Nanobody substitutions against a bacterial 2-C-methyl-D-erythritol 2,4-cyclodiphosphate synthase

The surface this nanobody covers on 2-C-methyl-D-erythritol 2,4-cyclodiphosphate synthase consists of an arginine-rich helix, the lysine-bearing loop after it, a little of the next strand, and the end of a neighboring helix with its loop. Leucine, methionine and isoleucine side chains lie among the charges. Every gain or loss described here, like every structure, is a computed estimate rather than a measurement.

Target sequence: MIKVAIGQDSHRFEPEGSGKKLVLGGITIDGCPGLEGNSDADVVLHALTNAVSGITCVNILGEVADRMCREGITDSRAYLREALRHMKKEARILHVSISIEALRPKLSPHIERMRTSLAGLLGIEPGSIGITATTGEGLTEFGKGNGIFCTVILTADVPAE

Starting nanobody: QVQLQESGGGLVQAGGSLRLSCAASGRILGTIVYGWFRQAPGKEREFVAAVDDILGKTYNADSVKGRFTISRDNAKNTVSLQMNSLKPEDTAVYYCAATRDSIPRLENVDYWGQGTQVTVSS

Predicted structure:
């Protein structure tokens, strides 16, 4: 059975000089402030986690992730792993489409690294992960450089039982 | 389909060292915690060690603490178990295990290797 789900997330930038690293899609990106949040605030992994929850109907971001974070688990890869363990192990992720709206950082130099990182986390080929980015013509707070917005569409083949 | 292949087992004298390796192949849905279990003749399969690269943590059974070290090489998709100060009681078939949960337990292991024999002589 083919299921399709969407997930999204957004975060504000930390102030300049905060020292927090920017993490997107499980990779660290230099030359740009990190995102605000109790975790590493990986907005790509958070959107992906929400898309997985859209398949499983088990919400991880929110109460579950907040508890994990209070216990000292701030790596968003752990939140994604928690969401994925609710998928049947015979299920297959067929394709992931990721859209990022941001003025900064320039994402094109990092897309291949992000695809490889996400592929490893999901157990799929990088060729099954599409990542596009836009500034939105500067018409939004994200396009004005105040934060990053991410949307993910995930297609899975889930066993009938 | 996922396959786990152990290597490095053999015969070693008490007090000696041995290094086991496990190569993972195939596509596994999600991120995986790898570990080692062992089964001595006439005994239940028991946990030995696990590594969680996301949390940056390793876990060892009390019986092997200070003697065994688990490590992961993500580039080669392998997990290793360095076994030092071996005792005759460590004689067992050693199994590589993988789980989508946070810590491998007998009931939550998703994939098992075929096992490799380790024999520690007096």
């Amino acid at each position: 059975m083919i299921k399709v789900a969407i997930g999204q997330d957004s975060h504000r930038f930390e102030p300049e000089g905060s020292g927090k690293k920017l993490v997107l899609g499980g990779i660290t990106i230099d030359g740009c402030p990190g995102l605000e949040g109790n975790s590493d605030a990986d907005v790509v992994l958070h959107a992906l986690t929400n898309a997985v929850s859209g398949i499983t109907c088990v919400n991880i971001l929110g109460e579950v992730a907040d508890r994990m974070c209070r216990e000292g688990i701030t790596d968003s890869r752990a939140y994604l792993r928690e969401a994925l363990r609710h998928m049947k192990k015979e299920a297959r992720i067929l394709h992931v489409s990721i859209s990022i709206e941001a003025l900064r950082p320039k994402l094109s130099p990092h897309i291949e690294r992000m695809r490889t990182s996400l592929a490893g986390l999901l157990g799929i080929e990088p060729g099954s992960i599409g990542i596009t980015a836009t500034t939105g013509e500067g018409l939004t707070e994200f396009g004005k450089g105040n934060g990053i917005f991410c949307t993910v569409i995930l297609t899975a083949d889930v066993p009938a039982e | 389909q996922v396959q786990l292949q152990e290597s490095g087992g053999g015969l070693v004298q008490a007090g000696g060292s041995l290094r086991l390796s496990c190569a993972a192949s195939g596509r596994i849905l999600g991120t995986i915690v790898y570990g080692w279990f062992r089964q001595a003749p006439g005994k239940e399969r028991e946990f030995v060690a696990a590594v969680d690269d996301i949390l940056g943590k390793t876990y060892n059974a009390d019986s092997v603490k200070g003697r065994f070290t688990i490590s992961r090489d993500n580039a080669k998709n392998t997990v290793s178990l360095q076994m030092n100060s071996l005792k005759p009681e460590d004689t067992a078939v050693y199994y590589c295990a993988a789980t989508r949960d946070s810590i491998p337990r007998l009931e939550n292991v998703d994939y098992w290797g075929q096992g490799t024999q380790v024999t520690v002589s007096s």

Numbering runs sequentially along each chain and follows no antibody scheme. Each mutant is made from, and compared with, the working design, meaning the best one so far.

The first mutant has isoleucine in place of Leu29 in CDR1, with leucine in place of Ile54 and phenylalanine in place of Leu55 in CDR2, and it outperforms the start in silico. Binder position 29 keeps target Met87 and Ile93 and trades Ala91 for Leu84. Position 54 narrows its reach to target Arg77 and Arg81, while position 55 leaves target Ile73 to lie against Asp75, Arg77, Ala78 and Arg81. The broad ring plausibly covers that helix better, though no substitution can be credited alone. All three are carried forward.

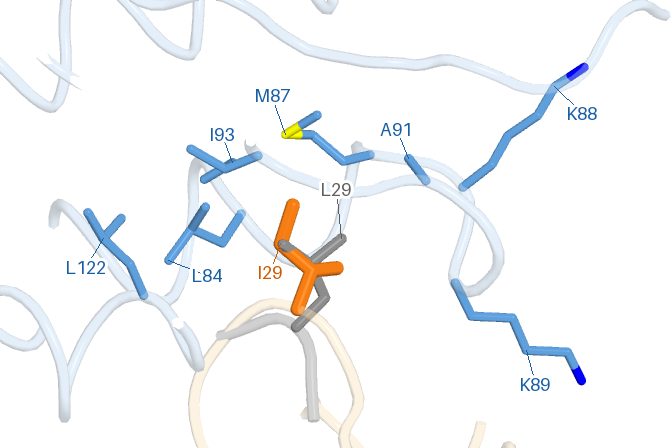
Isoleucine in place of Leu29 near target Leu84, Met87 and Ile93, with the old side chain gray, the new one orange and target residues blue. Dashes in these pictures mark polar contacts in a single prediction; the text goes by what most predictions agree on, which may be fewer bonds.

Leucine in place of Arg27 in CDR1, together with valine in place of Leu54, is disfavored by the calculation. The binder's arginine forms a salt bridge with target Glu125 and a hydrogen bond to the Ile124 backbone, whereas leucine only grazes Gly123. The shorter Val54 gains a backbone hydrogen bond to target Arg77 but no longer reaches Arg81. Either loss could matter, and the working design stays as it is.

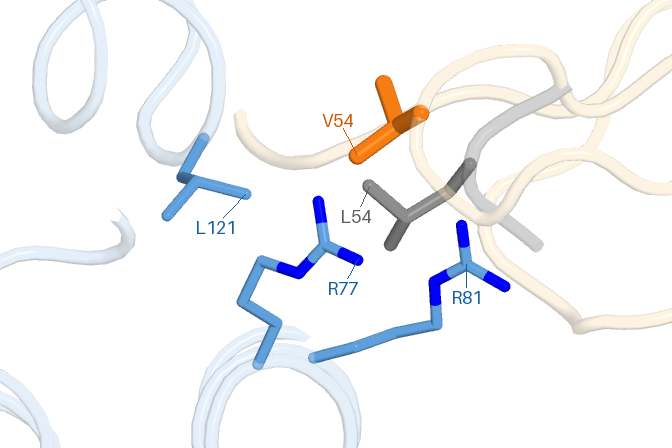
Valine in place of Leu54, with target Arg77, Arg81 and Leu121.

With isoleucine in place of Thr31 in CDR1 and phenylalanine in place of Tyr111 in CDR3, the result is a predicted gain. Binder Thr31 hydrogen-bonds to target Arg81 and touches Leu121. Isoleucine gives up that bond and nestles among Arg81, Leu84 and Leu121. Phe111 loses the tyrosine's contact with target Lys89, and the salt bridge from binder Arg27 to target Glu125 also goes. Better nonpolar packing at 31 is a reasonable but unisolated explanation. Both substitutions are kept.

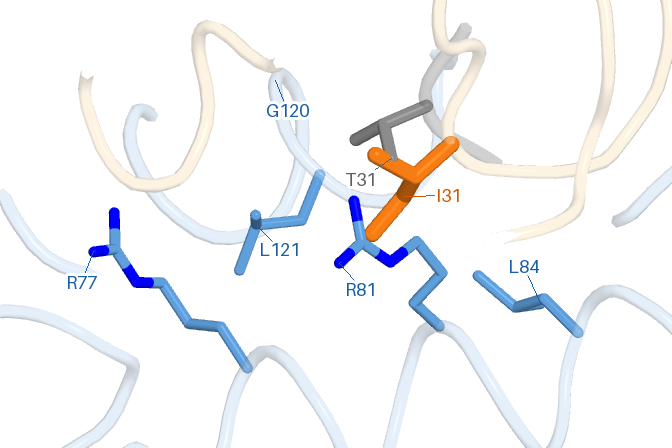
Isoleucine in place of Thr31, with target Arg81, Leu84 and Leu121.

Phenylalanine in place of Ile29 plus proline in place of Phe55 is far inferior by the score. In the working design, Ile29 sits among target Leu84, Met87, Lys89, Ala91 and Ile93, and Phe55 covers target Asp75, Ala78 and Arg81. The mutant cannot be placed reliably, so its contacts are unknown. A ring may fit poorly at 29, and proline both removes the aromatic surface at 55 and restricts the backbone. Neither is kept.

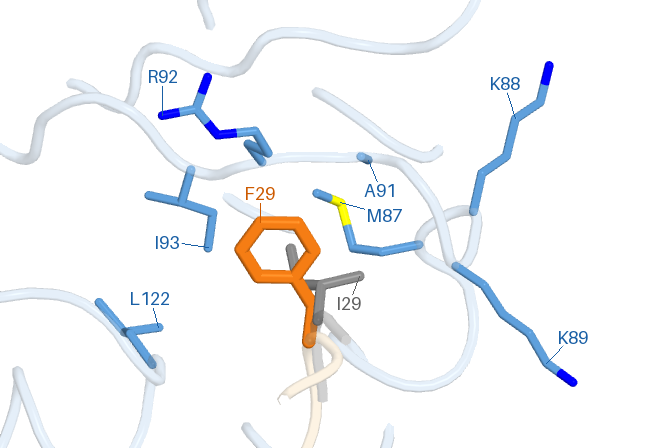
Phenylalanine in place of Ile29, with target Met87, Ala91 and Ile93.

A mutant with threonine in place of Ile29 and isoleucine in place of Arg100 in CDR3 is expected to be a much weaker binder, and is dropped. Binder Arg100 donates hydrogen bonds to the backbone of target Leu84, Arg85 and Met87, where the helix ends, and rests against Arg85 and Lys89. Isoleucine's side chain cannot make such bonds, and threonine brings a hydroxyl to a largely nonpolar site. With no dependable model of the complex, both explanations remain inferences.

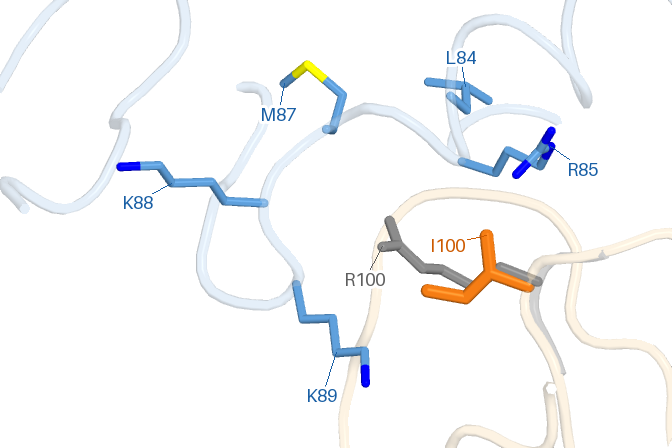
Isoleucine in place of Arg100, overlaid on the earlier pose, with target Leu84, Arg85 and Met87.

Aspartate in place of Arg100, alone, brings a large predicted loss. No trustworthy binding geometry emerges, but this time the effect belongs to one position. The end of a helix exposes carbonyl oxygens, which should welcome arginine's donors and repel a carboxylate. That probably outweighs any attraction to the target's nearby basic side chains, so Arg100 stays.

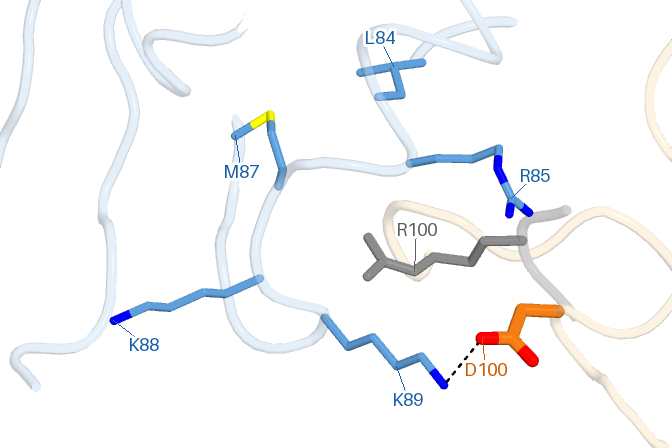
Aspartate in place of Arg100, with target Leu84, Arg85, Met87 and Lys89.

Serine in place of Asp110 in CDR3 underperforms badly in silico. The binder's aspartate lies against target Lys89 and forms a salt bridge with it, while serine hardly reaches that lysine. Lost packing, lost charge or both could be responsible, and the aspartate is retained.

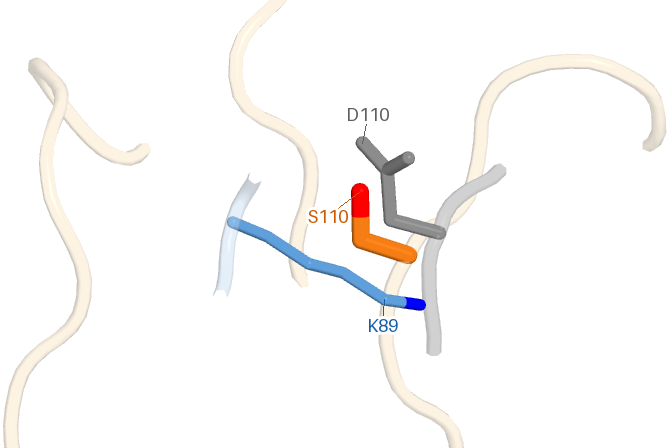
Serine in place of Asp110, with target Lys89.

Leucine in place of Ile29, valine in place of Arg100 and phenylalanine in place of Ser102 in CDR3 are together strongly disfavored by the calculation. The modelled complex is too uncertain to read. Valine cannot reproduce the arginine's hydrogen bonds to the target backbone, which makes it the natural suspect. The other changes may contribute, including the added bulk at 102, where serine only brushes target Arg81. None is adopted.

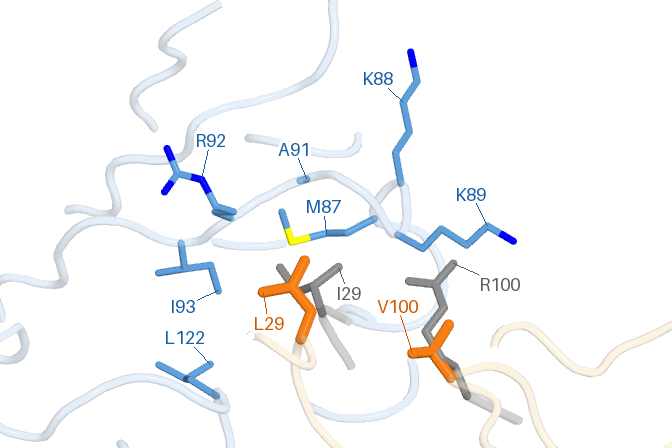
Leucine in place of Ile29 and valine in place of Arg100, with target Met87, Lys89, Ala91 and Ile93.

Tryptophan in place of Ile29 is a large predicted loss and is set aside. It still meets target Leu84, Met87 and Ile93, but not Lys89 or Ala91. Elsewhere, hydrogen bonds vanish between binder Leu54 and target Arg77, and between binder Arg100 and target Arg85. This suggests that the bulky ring shifts the nanobody's seating.

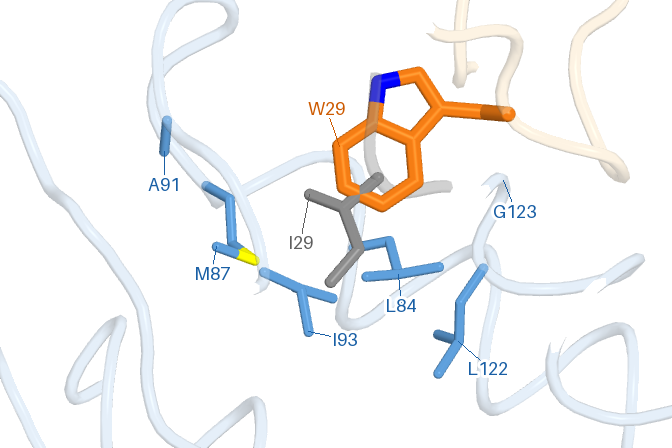
Tryptophan in place of Ile29, with the old binder overlaid on the new pose beside target Leu84, Met87 and Ile93.

Threonine in place of Ile28 in CDR1 is favored by the calculation. Isoleucine simply leans on target Lys89, whereas threonine hydrogen-bonds to its backbone, so a small polar group seems to suit this loop edge. Binder Phe111 now touches Lys89 too. Binder Asp110 keeps its packing there but loses the salt bridge, a hint that its value goes beyond that ion pair. Thr28 joins the working design.

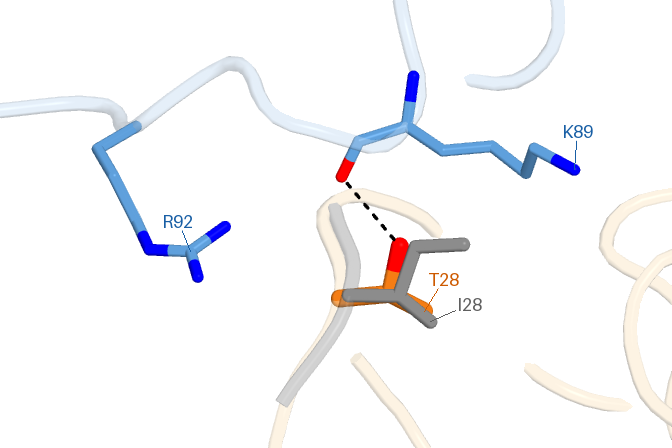
Threonine in place of Ile28, with target Lys89 and Arg92.

The next mutant has asparagine in place of Asp52 in CDR2, serine in place of Leu54 and arginine in place of Ser102, and it is expected to bind far more weakly. It yields no credible pose. Asparagine removes the charge that pairs with target Arg81, serine offers less surface to target Arg77, and the new arginine could repel Arg81. These effects cannot be separated, and the working design is unchanged.

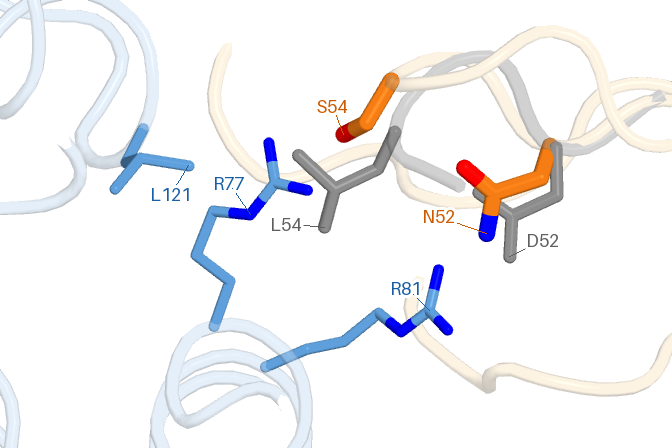
Serine in place of Leu54 and asparagine in place of Asp52, overlaid on the earlier pose, with target Arg77 and Arg81.

Isoleucine in place of Asp52, with glycine in place of both Asp101 and Ser102, is much inferior by the score and is discarded. Again the new contacts cannot be determined. The salt bridge to target Arg81 is no longer possible, binder Asp101's side chain is gone from target Arg85, and adjacent glycines may loosen CDR3. Any relief from removing Asp101's charge near target Glu82 is evidently not enough.

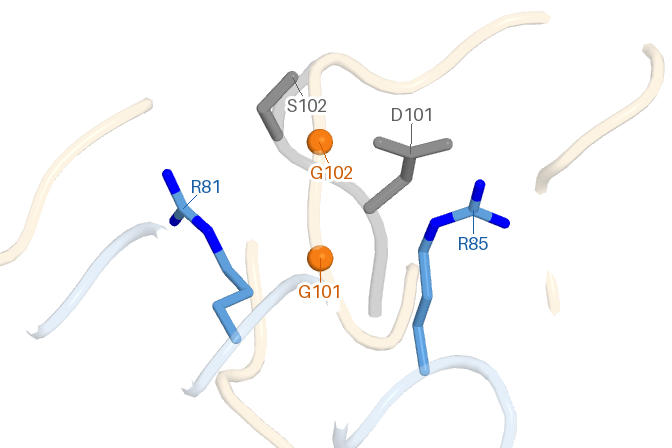
Glycine in place of Asp101 and Ser102, overlaid on the earlier pose, with target Arg81 and Arg85.

Phenylalanine in place of Ile29 and proline in place of Phe55 return, now alongside Thr28, and the pair underperforms by a wide margin in silico. There is still no reliable placement. Thr28 apparently cannot make up for disturbing the packing around target Met87 and Ala78, and the pair is left out.

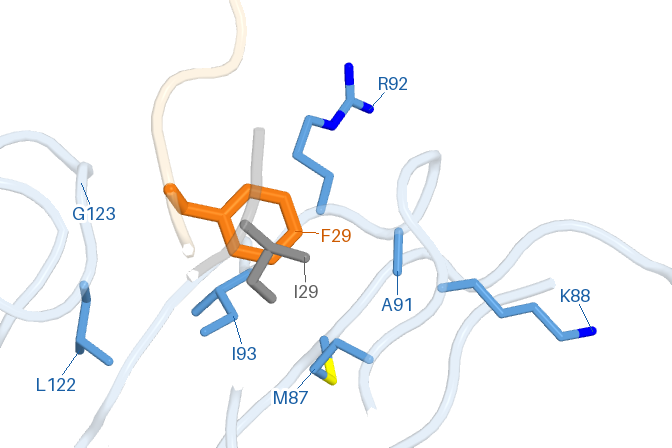
Phenylalanine in place of Ile29, with target Met87, Ala91, Ile93 and Leu122.

Methionine in place of Ile29 is heavily disfavored by the calculation. It keeps all of isoleucine's target partners except Lys89, while binder Ile31 loses target Leu84 and binder Arg100 loses its bond to the target's Arg85 backbone. These modest changes do not fully explain so large a drop. Isoleucine, which stays, may hold the loop more firmly than flexible methionine.

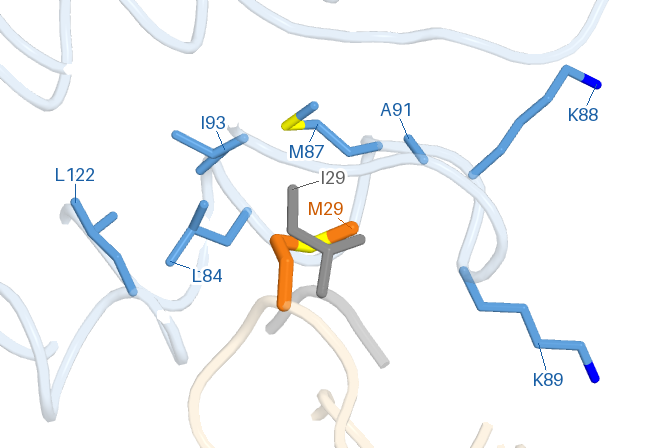
Methionine in place of Ile29, with target Leu84, Met87, Lys89 and Ile93.

Leucine in place of Ile31, valine in place of Phe55 and threonine in place of Ser102 give a large predicted loss. Binder Leu31 holds target Arg81 and Leu121 but misses Leu84. Val55 gives up target Asp75 and Ala78 and only skims Arg81, as position 102 does before and after. Binder Leu54 picks up target Ala78 and Arg81, seemingly too little to offset the thinner packing. None of these is kept.

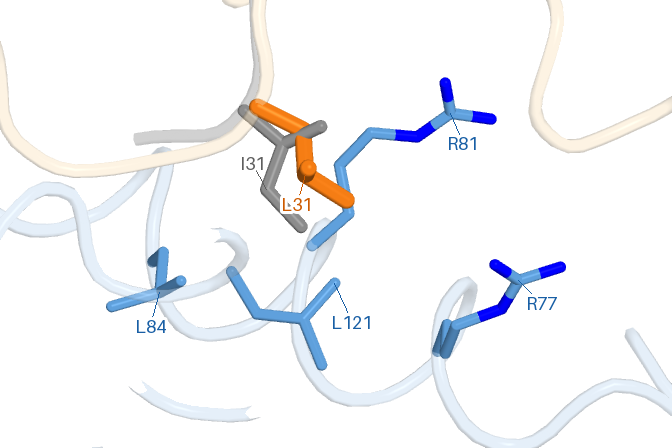
Leucine in place of Ile31, with target Arg81, Leu84 and Leu121.

The best design overall therefore differs from the start by Thr28, Ile29, Ile31, Leu54, Phe55 and Phe111. It is far superior to the start by the score, and its interface is predicted with confidence.

Final nanobody: QVQLQESGGGLVQAGGSLRLSCAASGRTIGIIVYGWFRQAPGKEREFVAAVDDLFGKTYNADSVKGRFTISRDNAKNTVSLQMNSLKPEDTAVYYCAATRDSIPRLENVDFWGQGTQVTVSS

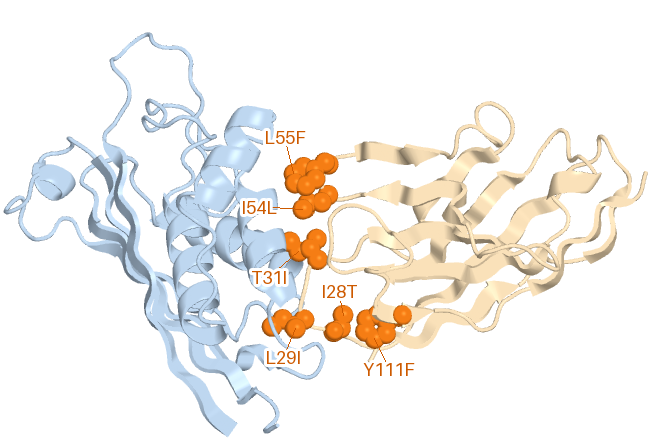
The whole final complex, with the target pale blue, the binder pale orange and side chains that differ from the start as orange spheres.

For this target, the predictions favor compact, branched hydrophobic residues in CDR1: isoleucine at 29 against target Leu84, Met87 and Ile93, and isoleucine at 31 against Leu84 and Leu121. They also reward hydrogen bonds to exposed target backbone, from arginine at 100 at the helix end and threonine at 28 beside target Lys89, along with aspartate at 110 against that lysine. In CDR2 they favor aspartate at 52 opposite target Arg81, leucine at 54 on Arg77 and phenylalanine at 55 over Ala78, although these preferences, like the one at 31, rest on combined substitutions.

The predictions argue against tryptophan or methionine at 29 and serine at 110 and, less directly, against shrinking 55 or making 100 aliphatic. They also warn against adding an acid merely because the surface is basic: at binder position 100 the modelled hydrogen-bond partners are backbone carbonyls, and arginine is strongly preferred to aspartate.